# Mutating a nanobody against Gp12

The target is the Gp12 protein.

Target sequence: MKITVKGKQYDSGKMLFDKYDVYTKARNKLAEKELFNSDDINLMIDTLVFIFDNKFTAKDIKSEMDISDIIFNFSSVDIEIAGKSNDKAFKASAGFMKGKKFKR

Starting nanobody, numbered sequentially along its chain: EVQLVESGGGLVQPGGSLRLSCAASGFTFLVHLMSWVRQAPGKGLEWIGRIFNEENLKYNPSLKSLVTISRDNSKNTLYLQMNSLRAEDTATYYCATRRLFTKGPPKIYWGQGTTVTVSS

Here is the predicted structure of the unmutated complex.
């Protein structure tokens, strides 16, 4: 996974267990939330710093990255880890819901 | 309440272009994976593609040359640009959404659809 911080591009490398574990703990705390407070945003930032091997700091992100971009970059980790599974689940749901529209 | 409203459908001549929009409300757009799907009359659903951001954009290979998916997070809006339209692109076009960061299977929400007719 790649991220741009202060005009430089970084690569997270392999998603080995320690990175997966840190991400999964953050994901579980953020699951089902519709609003993110400052503690939630700090959790996203700290998770990104760890996943990118501390090649940049939380201060680097906080000084220049828009809140929406922080959320967007953190969310991209989920797709990197679960991308094939997410696509498969969507295609199965689309087949099951053929020709229908749903609102909750 | 999750709401998705497609618009921009209508009658268009073969070879023409059309941009569809999907207005989203009732959820945090930034953490949702957005998709386009279509259904031609008498046919099954055909997946067009999905977008989260520029690095997480995927198309149906058979449609990749005909369509462009984009999103504007400041407007909570998903777009589908279609070019060089053919009669076989006549369909109802749906947007769909699912939240990231779920522990179980994601719940998928669908719009009502907008109809595109490609005819002389």

All structures and binding effects here are predicted by computation, not measured.

## Round 1

The binder's Arg99 to Tyr variant is compared with the starting design, and its predicted binding is weaker. Arg99 hydrogen-bonds to the backbone of target Leu30 and Lys33 and rests against Glu32. The variant has no reliable pose, but tyrosine probably cannot replace arginine's flexible reach and multiple hydrogen-bond donors. Arg99 stays.

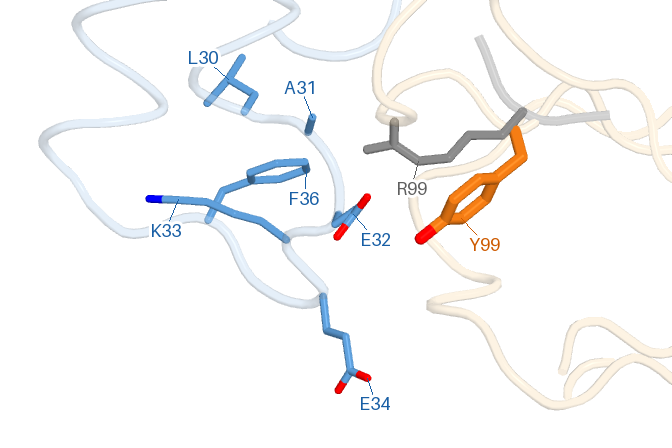
Arg99 to Tyr, with the old side chain gray, the new one orange, and target residues including Leu30, Glu32 and Lys33 blue. The close-ups each come from a single predicted structure, whose polar contacts are dashed; only those that persist from model to model count as bonds in the text.

## Round 2

With Glu54 to Asn, predicted binding is far better. Glu54 makes no stable contact, whereas Asn54 nestles against target Ser68, Asp69 and Phe72 and hydrogen-bonds to Asp69. A neutral amide likely suits this acidic neighbor better than another negative charge. Other contacts shift, and binder Arg50 loses its salt bridge to target Asp87. Asn54 is carried forward.

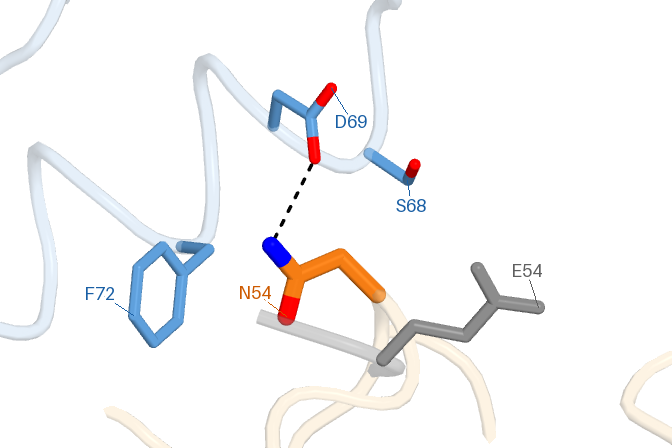
Glu54 to Asn beside target Ser68, Asp69 and Phe72, with the old binder laid onto the new pose.

## Round 3

Once Phe101 to Lys is made, the binder is expected to hold the target far more loosely. Phe101 sits among target Arg27, Leu30, Ala31, Phe36, Phe74, Ser75 and Asp78. The variant cannot be placed with confidence; presumably this partly hydrophobic pocket prefers a broad ring to a slender, charged chain. Phe101 stays.

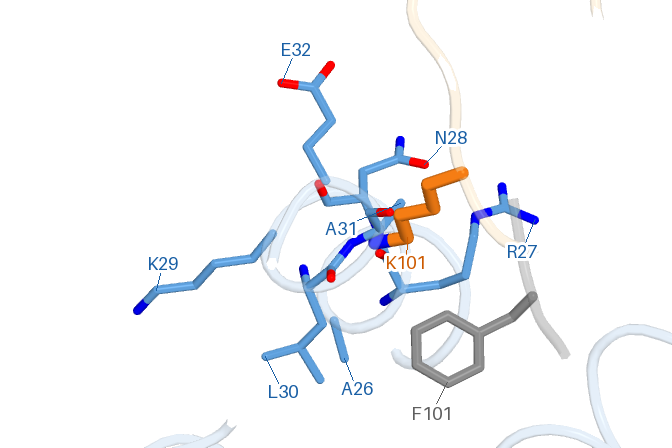
Phe101 to Lys, laid onto the earlier pose, with target residues Ala26 through Glu32.

## Round 4

Taken alone, Lys58 to Pro is predicted to bind far less tightly than the best design so far. Lys58 has no persistent target contact at this stage and the variant's pose is uncertain, so contacts do not explain the loss. Proline may distort the backbone supporting CDR2. It is discarded.

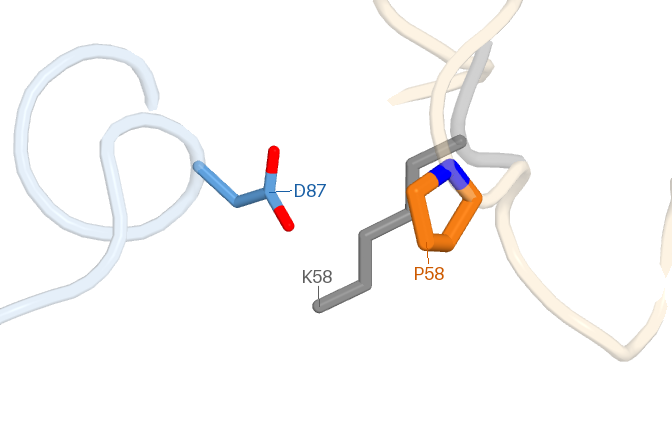
Lys58 to Pro, laid onto the earlier pose, with target Asp87.

## Round 5

This mutant combines Thr102 to Glu and Lys103 to Asp; predicted binding is greatly diminished. Position 102 keeps its backbone hydrogen bond to target Arg27, and position 103 still touches target Asn28. Two new acids near target Glu32 may cause repulsion, though their effects cannot be separated. Neither is kept.

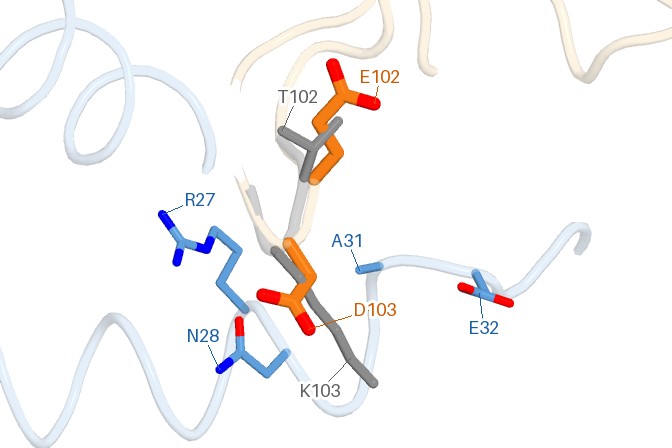
Thr102 to Glu and Lys103 to Asp beside target Arg27, Asn28, Ala31 and Glu32.

## Round 6

Set against the best design so far, Ile108 to Tyr shows superior predicted binding. Isoleucine contacts target Phe90 and Ser93; tyrosine keeps both and adds Ala89. The larger ring plausibly covers more of this helix. Binder framework residues Leu45 and Tyr94 also gain contacts with target Lys98 and Met97, respectively. Tyr108 is kept.

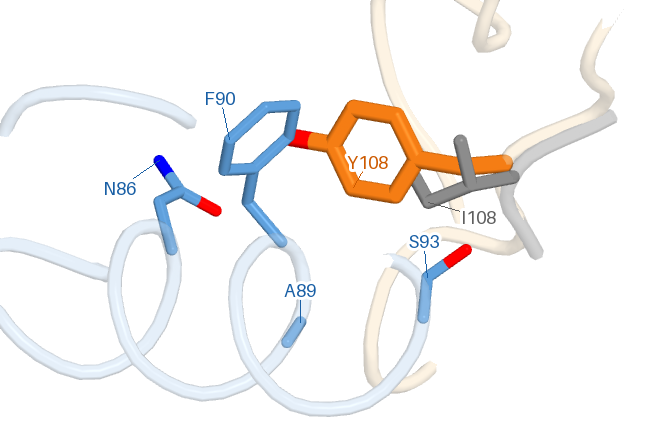
Ile108 to Tyr with target Asn86, Ala89, Phe90 and Ser93.

## Round 7

With Val31 to Ile and Thr102 to Ser, modelled binding is better. Ile31 retains valine's contact with target Phe36 and also reaches Glu34, while Ser102 preserves the backbone hydrogen bond to target Arg27. The extra packing may help, but neither mutation can be credited alone. Both are carried forward.

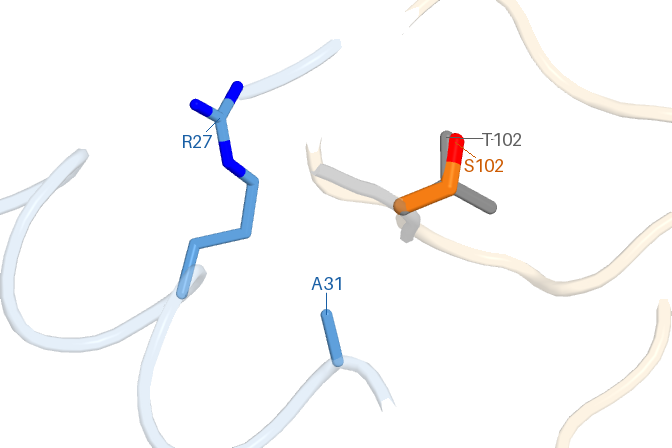
Thr102 to Ser beside target Arg27 and Ala31.

## Round 8

Once Asn53 to His is introduced, the binder is predicted to bind more loosely. Histidine keeps the hydrogen bond to the backbone of target Ser68 and adds packing against Ser68, Ile71 and Phe72. However, binder Thr28 loses backbone-mediated hydrogen bonds with target Glu34, so accommodating the ring may cost more than it gains. Asn53 stays.

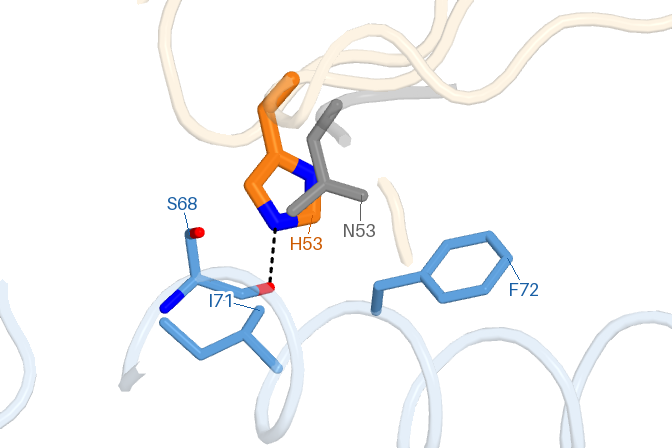
Asn53 to His with target Ser68, Ile71 and Phe72.

## Round 9

Taken together, Leu100 to Phe and Tyr108 to Ile give far weaker predicted binding. Phe100 keeps leucine's contact with target Ser75 and adds Ile71, while Ile108 gives up target Ala89. Binder Ser102 loses its bond to target Arg27, and binder Pro106 leaves Ala89, suggesting that CDR3 shifts. Both mutations are dropped.

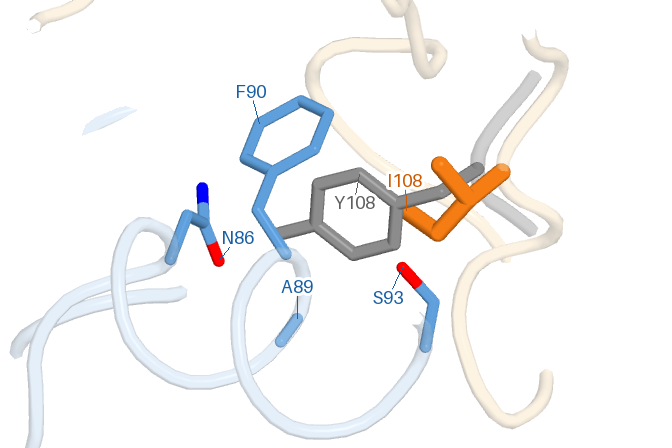
Tyr108 to Ile with target Asn86, Ala89, Phe90 and Ser93.

## Round 10

The mutation is Pro105 to Leu; predicted binding is essentially preserved. Proline only grazes target Ala89, whereas leucine lies against it. Closer contact with so small a side chain apparently adds little, and Pro105 stays.

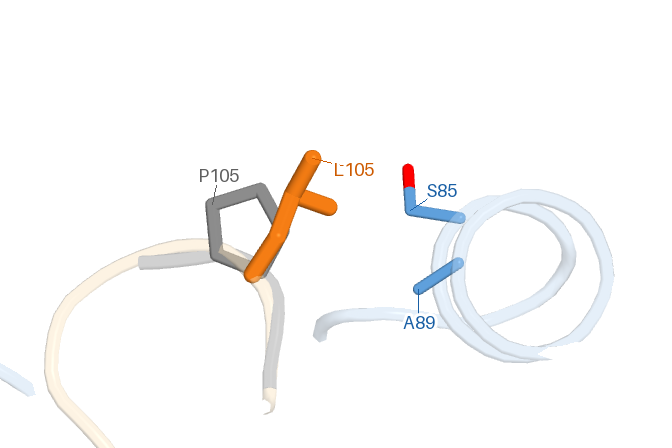
Pro105 to Leu beside target Ser85 and Ala89.

## Round 11

Compared with the best design so far, Ser102 to Leu has inferior computed binding. The backbone bond to target Arg27 survives, but leucine finds no packing partner. Nearby contacts rearrange: binder Arg99 gains a backbone partner in target Leu30 but loses its salt bridge to Glu34, and binder Phe101 leaves target Ala31. The added bulk may unsettle the loop. Ser102 stays.

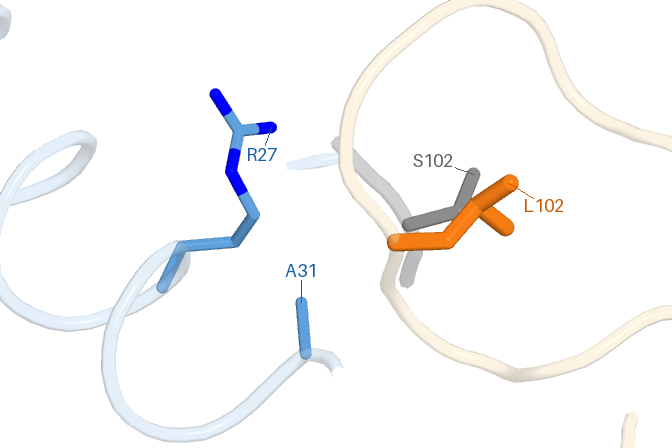
Ser102 to Leu beside target Arg27 and Ala31.

## Round 12

With Asn54 to Phe and Lys103 to Gln, predicted binding is far worse. Phe54 loses asparagine's hold on target Ser68, Asp69 and Phe72, and binder Asn53 no longer bonds to Ser68. Position 103 trades target Asn28 for Ala31. The lost CDR2 hydrogen bonds are a plausible cause, although Gln103 may contribute. Neither mutation is kept.

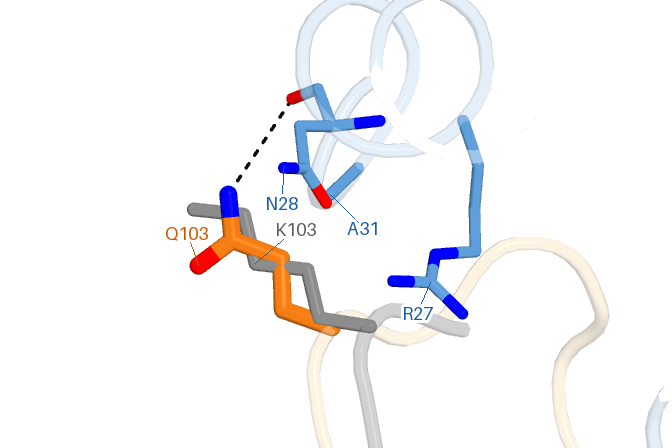
Lys103 to Gln with target Arg27, Asn28 and Ala31.

## Round 13

Once Tyr108 to Ile is made by itself, the binder is expected to bind more loosely. Contact with target Ala89 disappears while Phe90 and Ser93 remain covered, supporting the value of tyrosine's reach. The loss is smaller than in round 9, suggesting that Phe100 adds a cost there. Tyr108 stays.

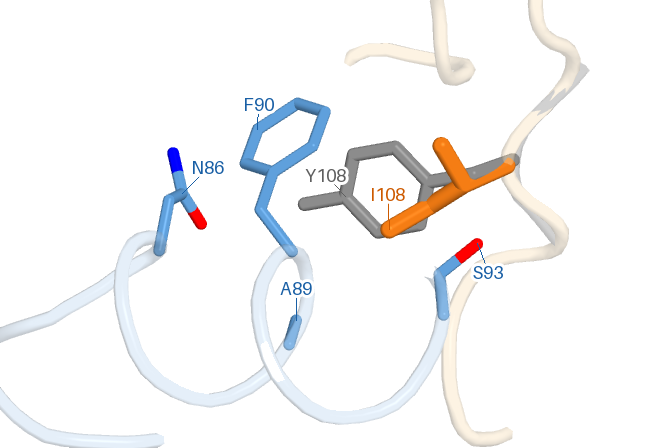
Tyr108 to Ile beside target Asn86, Ala89, Phe90 and Ser93.

## Round 14

Taken alone, Pro106 to Ala is predicted to bind about as tightly as the best design so far. Proline touches target Asn86 and Ala89; alanine loses Ala89 but adds a backbone hydrogen bond to Asn86. These changes may offset each other. Pro106 is retained.

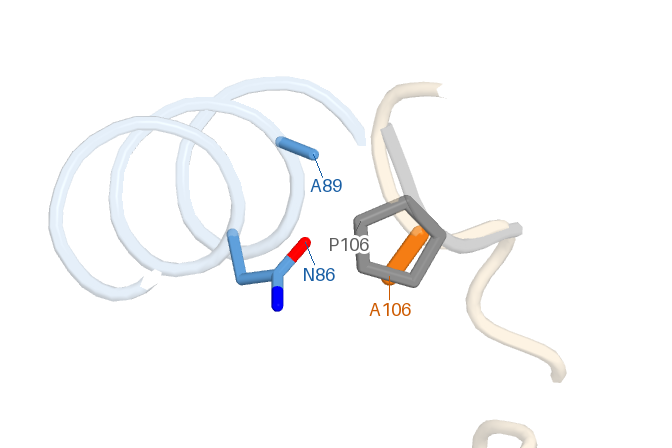
Pro106 to Ala with target Asn86 and Ala89.

## Round 15

The mutation is Glu55 to Gly; modelled binding is about the same. Neither residue engages the target consistently, which probably explains the tolerance. Glu55 stays.

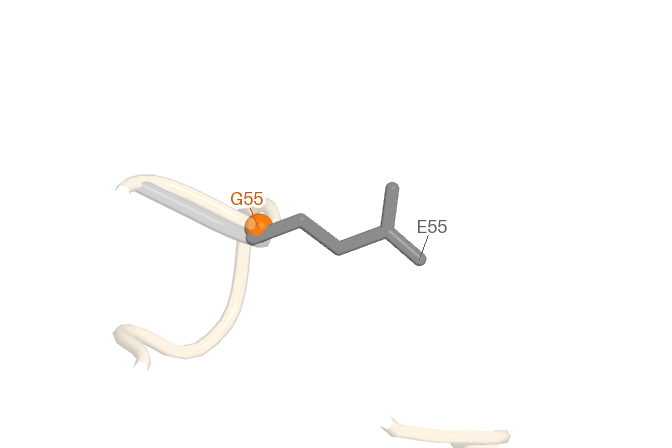
Glu55 to Gly, with no target residue close enough to draw.

## Round 16

Set against the best design so far, Asn54 to Ser shows far inferior predicted binding. Serine loses the hydrogen bond to target Asp69 and the packing against Ser68 and Phe72, and binder Asn53 again releases Ser68. Serine is polar but probably too short. Since glutamate and phenylalanine also fail to engage here, the site seems to need both asparagine's size and its donor group. Asn54 stays.

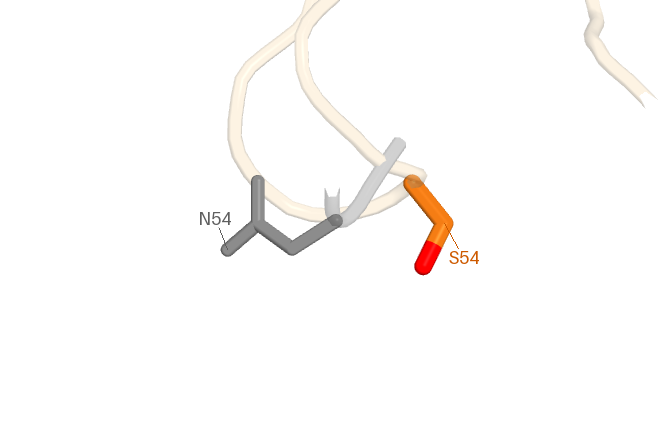
Asn54 to Ser, with the old binder laid onto the new pose and no target residue close enough to draw.

## What the predictions favor

The best design overall comes from round 7 and carries Val31 to Ile, Glu54 to Asn, Thr102 to Ser and Ile108 to Tyr. Its interface is modelled confidently, and its predicted binding is far better than the starting design's.

Final sequence: EVQLVESGGGLVQPGGSLRLSCAASGFTFLIHLMSWVRQAPGKGLEWIGRIFNNENLKYNPSLKSLVTISRDNSKNTLYLQMNSLRAEDTATYYCATRRLFSKGPPKYYWGQGTTVTVSS

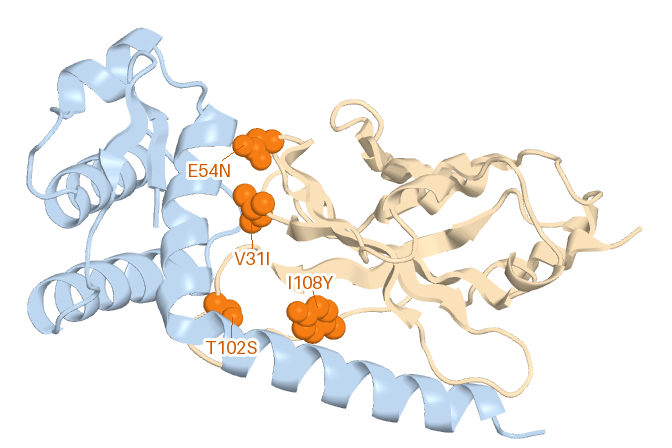
The final complex, with the target pale blue, the binder pale orange and the mutated side chains as orange spheres.

The predictions favor precisely placed polar groups: asparagine at binder position 54 for target Asp69, another at 53 for the backbone of target Ser68, and arginine at 99 for the target loop around Lys33 and Glu34. They also favor aromatic packing, with binder Phe101 in the pocket lined by target Leu30, Phe36 and Phe74, and binder Tyr108 across target Ala89, Phe90 and Ser93. Framework residues Val37, Leu45, Trp47 and Trp110 of the binder cover that same helix, though none is tested by mutation.

Elsewhere in the binder, Ile31 and Ser102 are favored as a pair, and positions 55, 105 and 106 tolerate the substitutions tried. The predictions argue against proline at 58, leucine at 102, paired acids at 102 and 103, histidine at 53 and probably phenylalanine at 100. The variants carrying these last two add local packing but lose hydrogen bonds elsewhere, a trade this target appears to disfavor.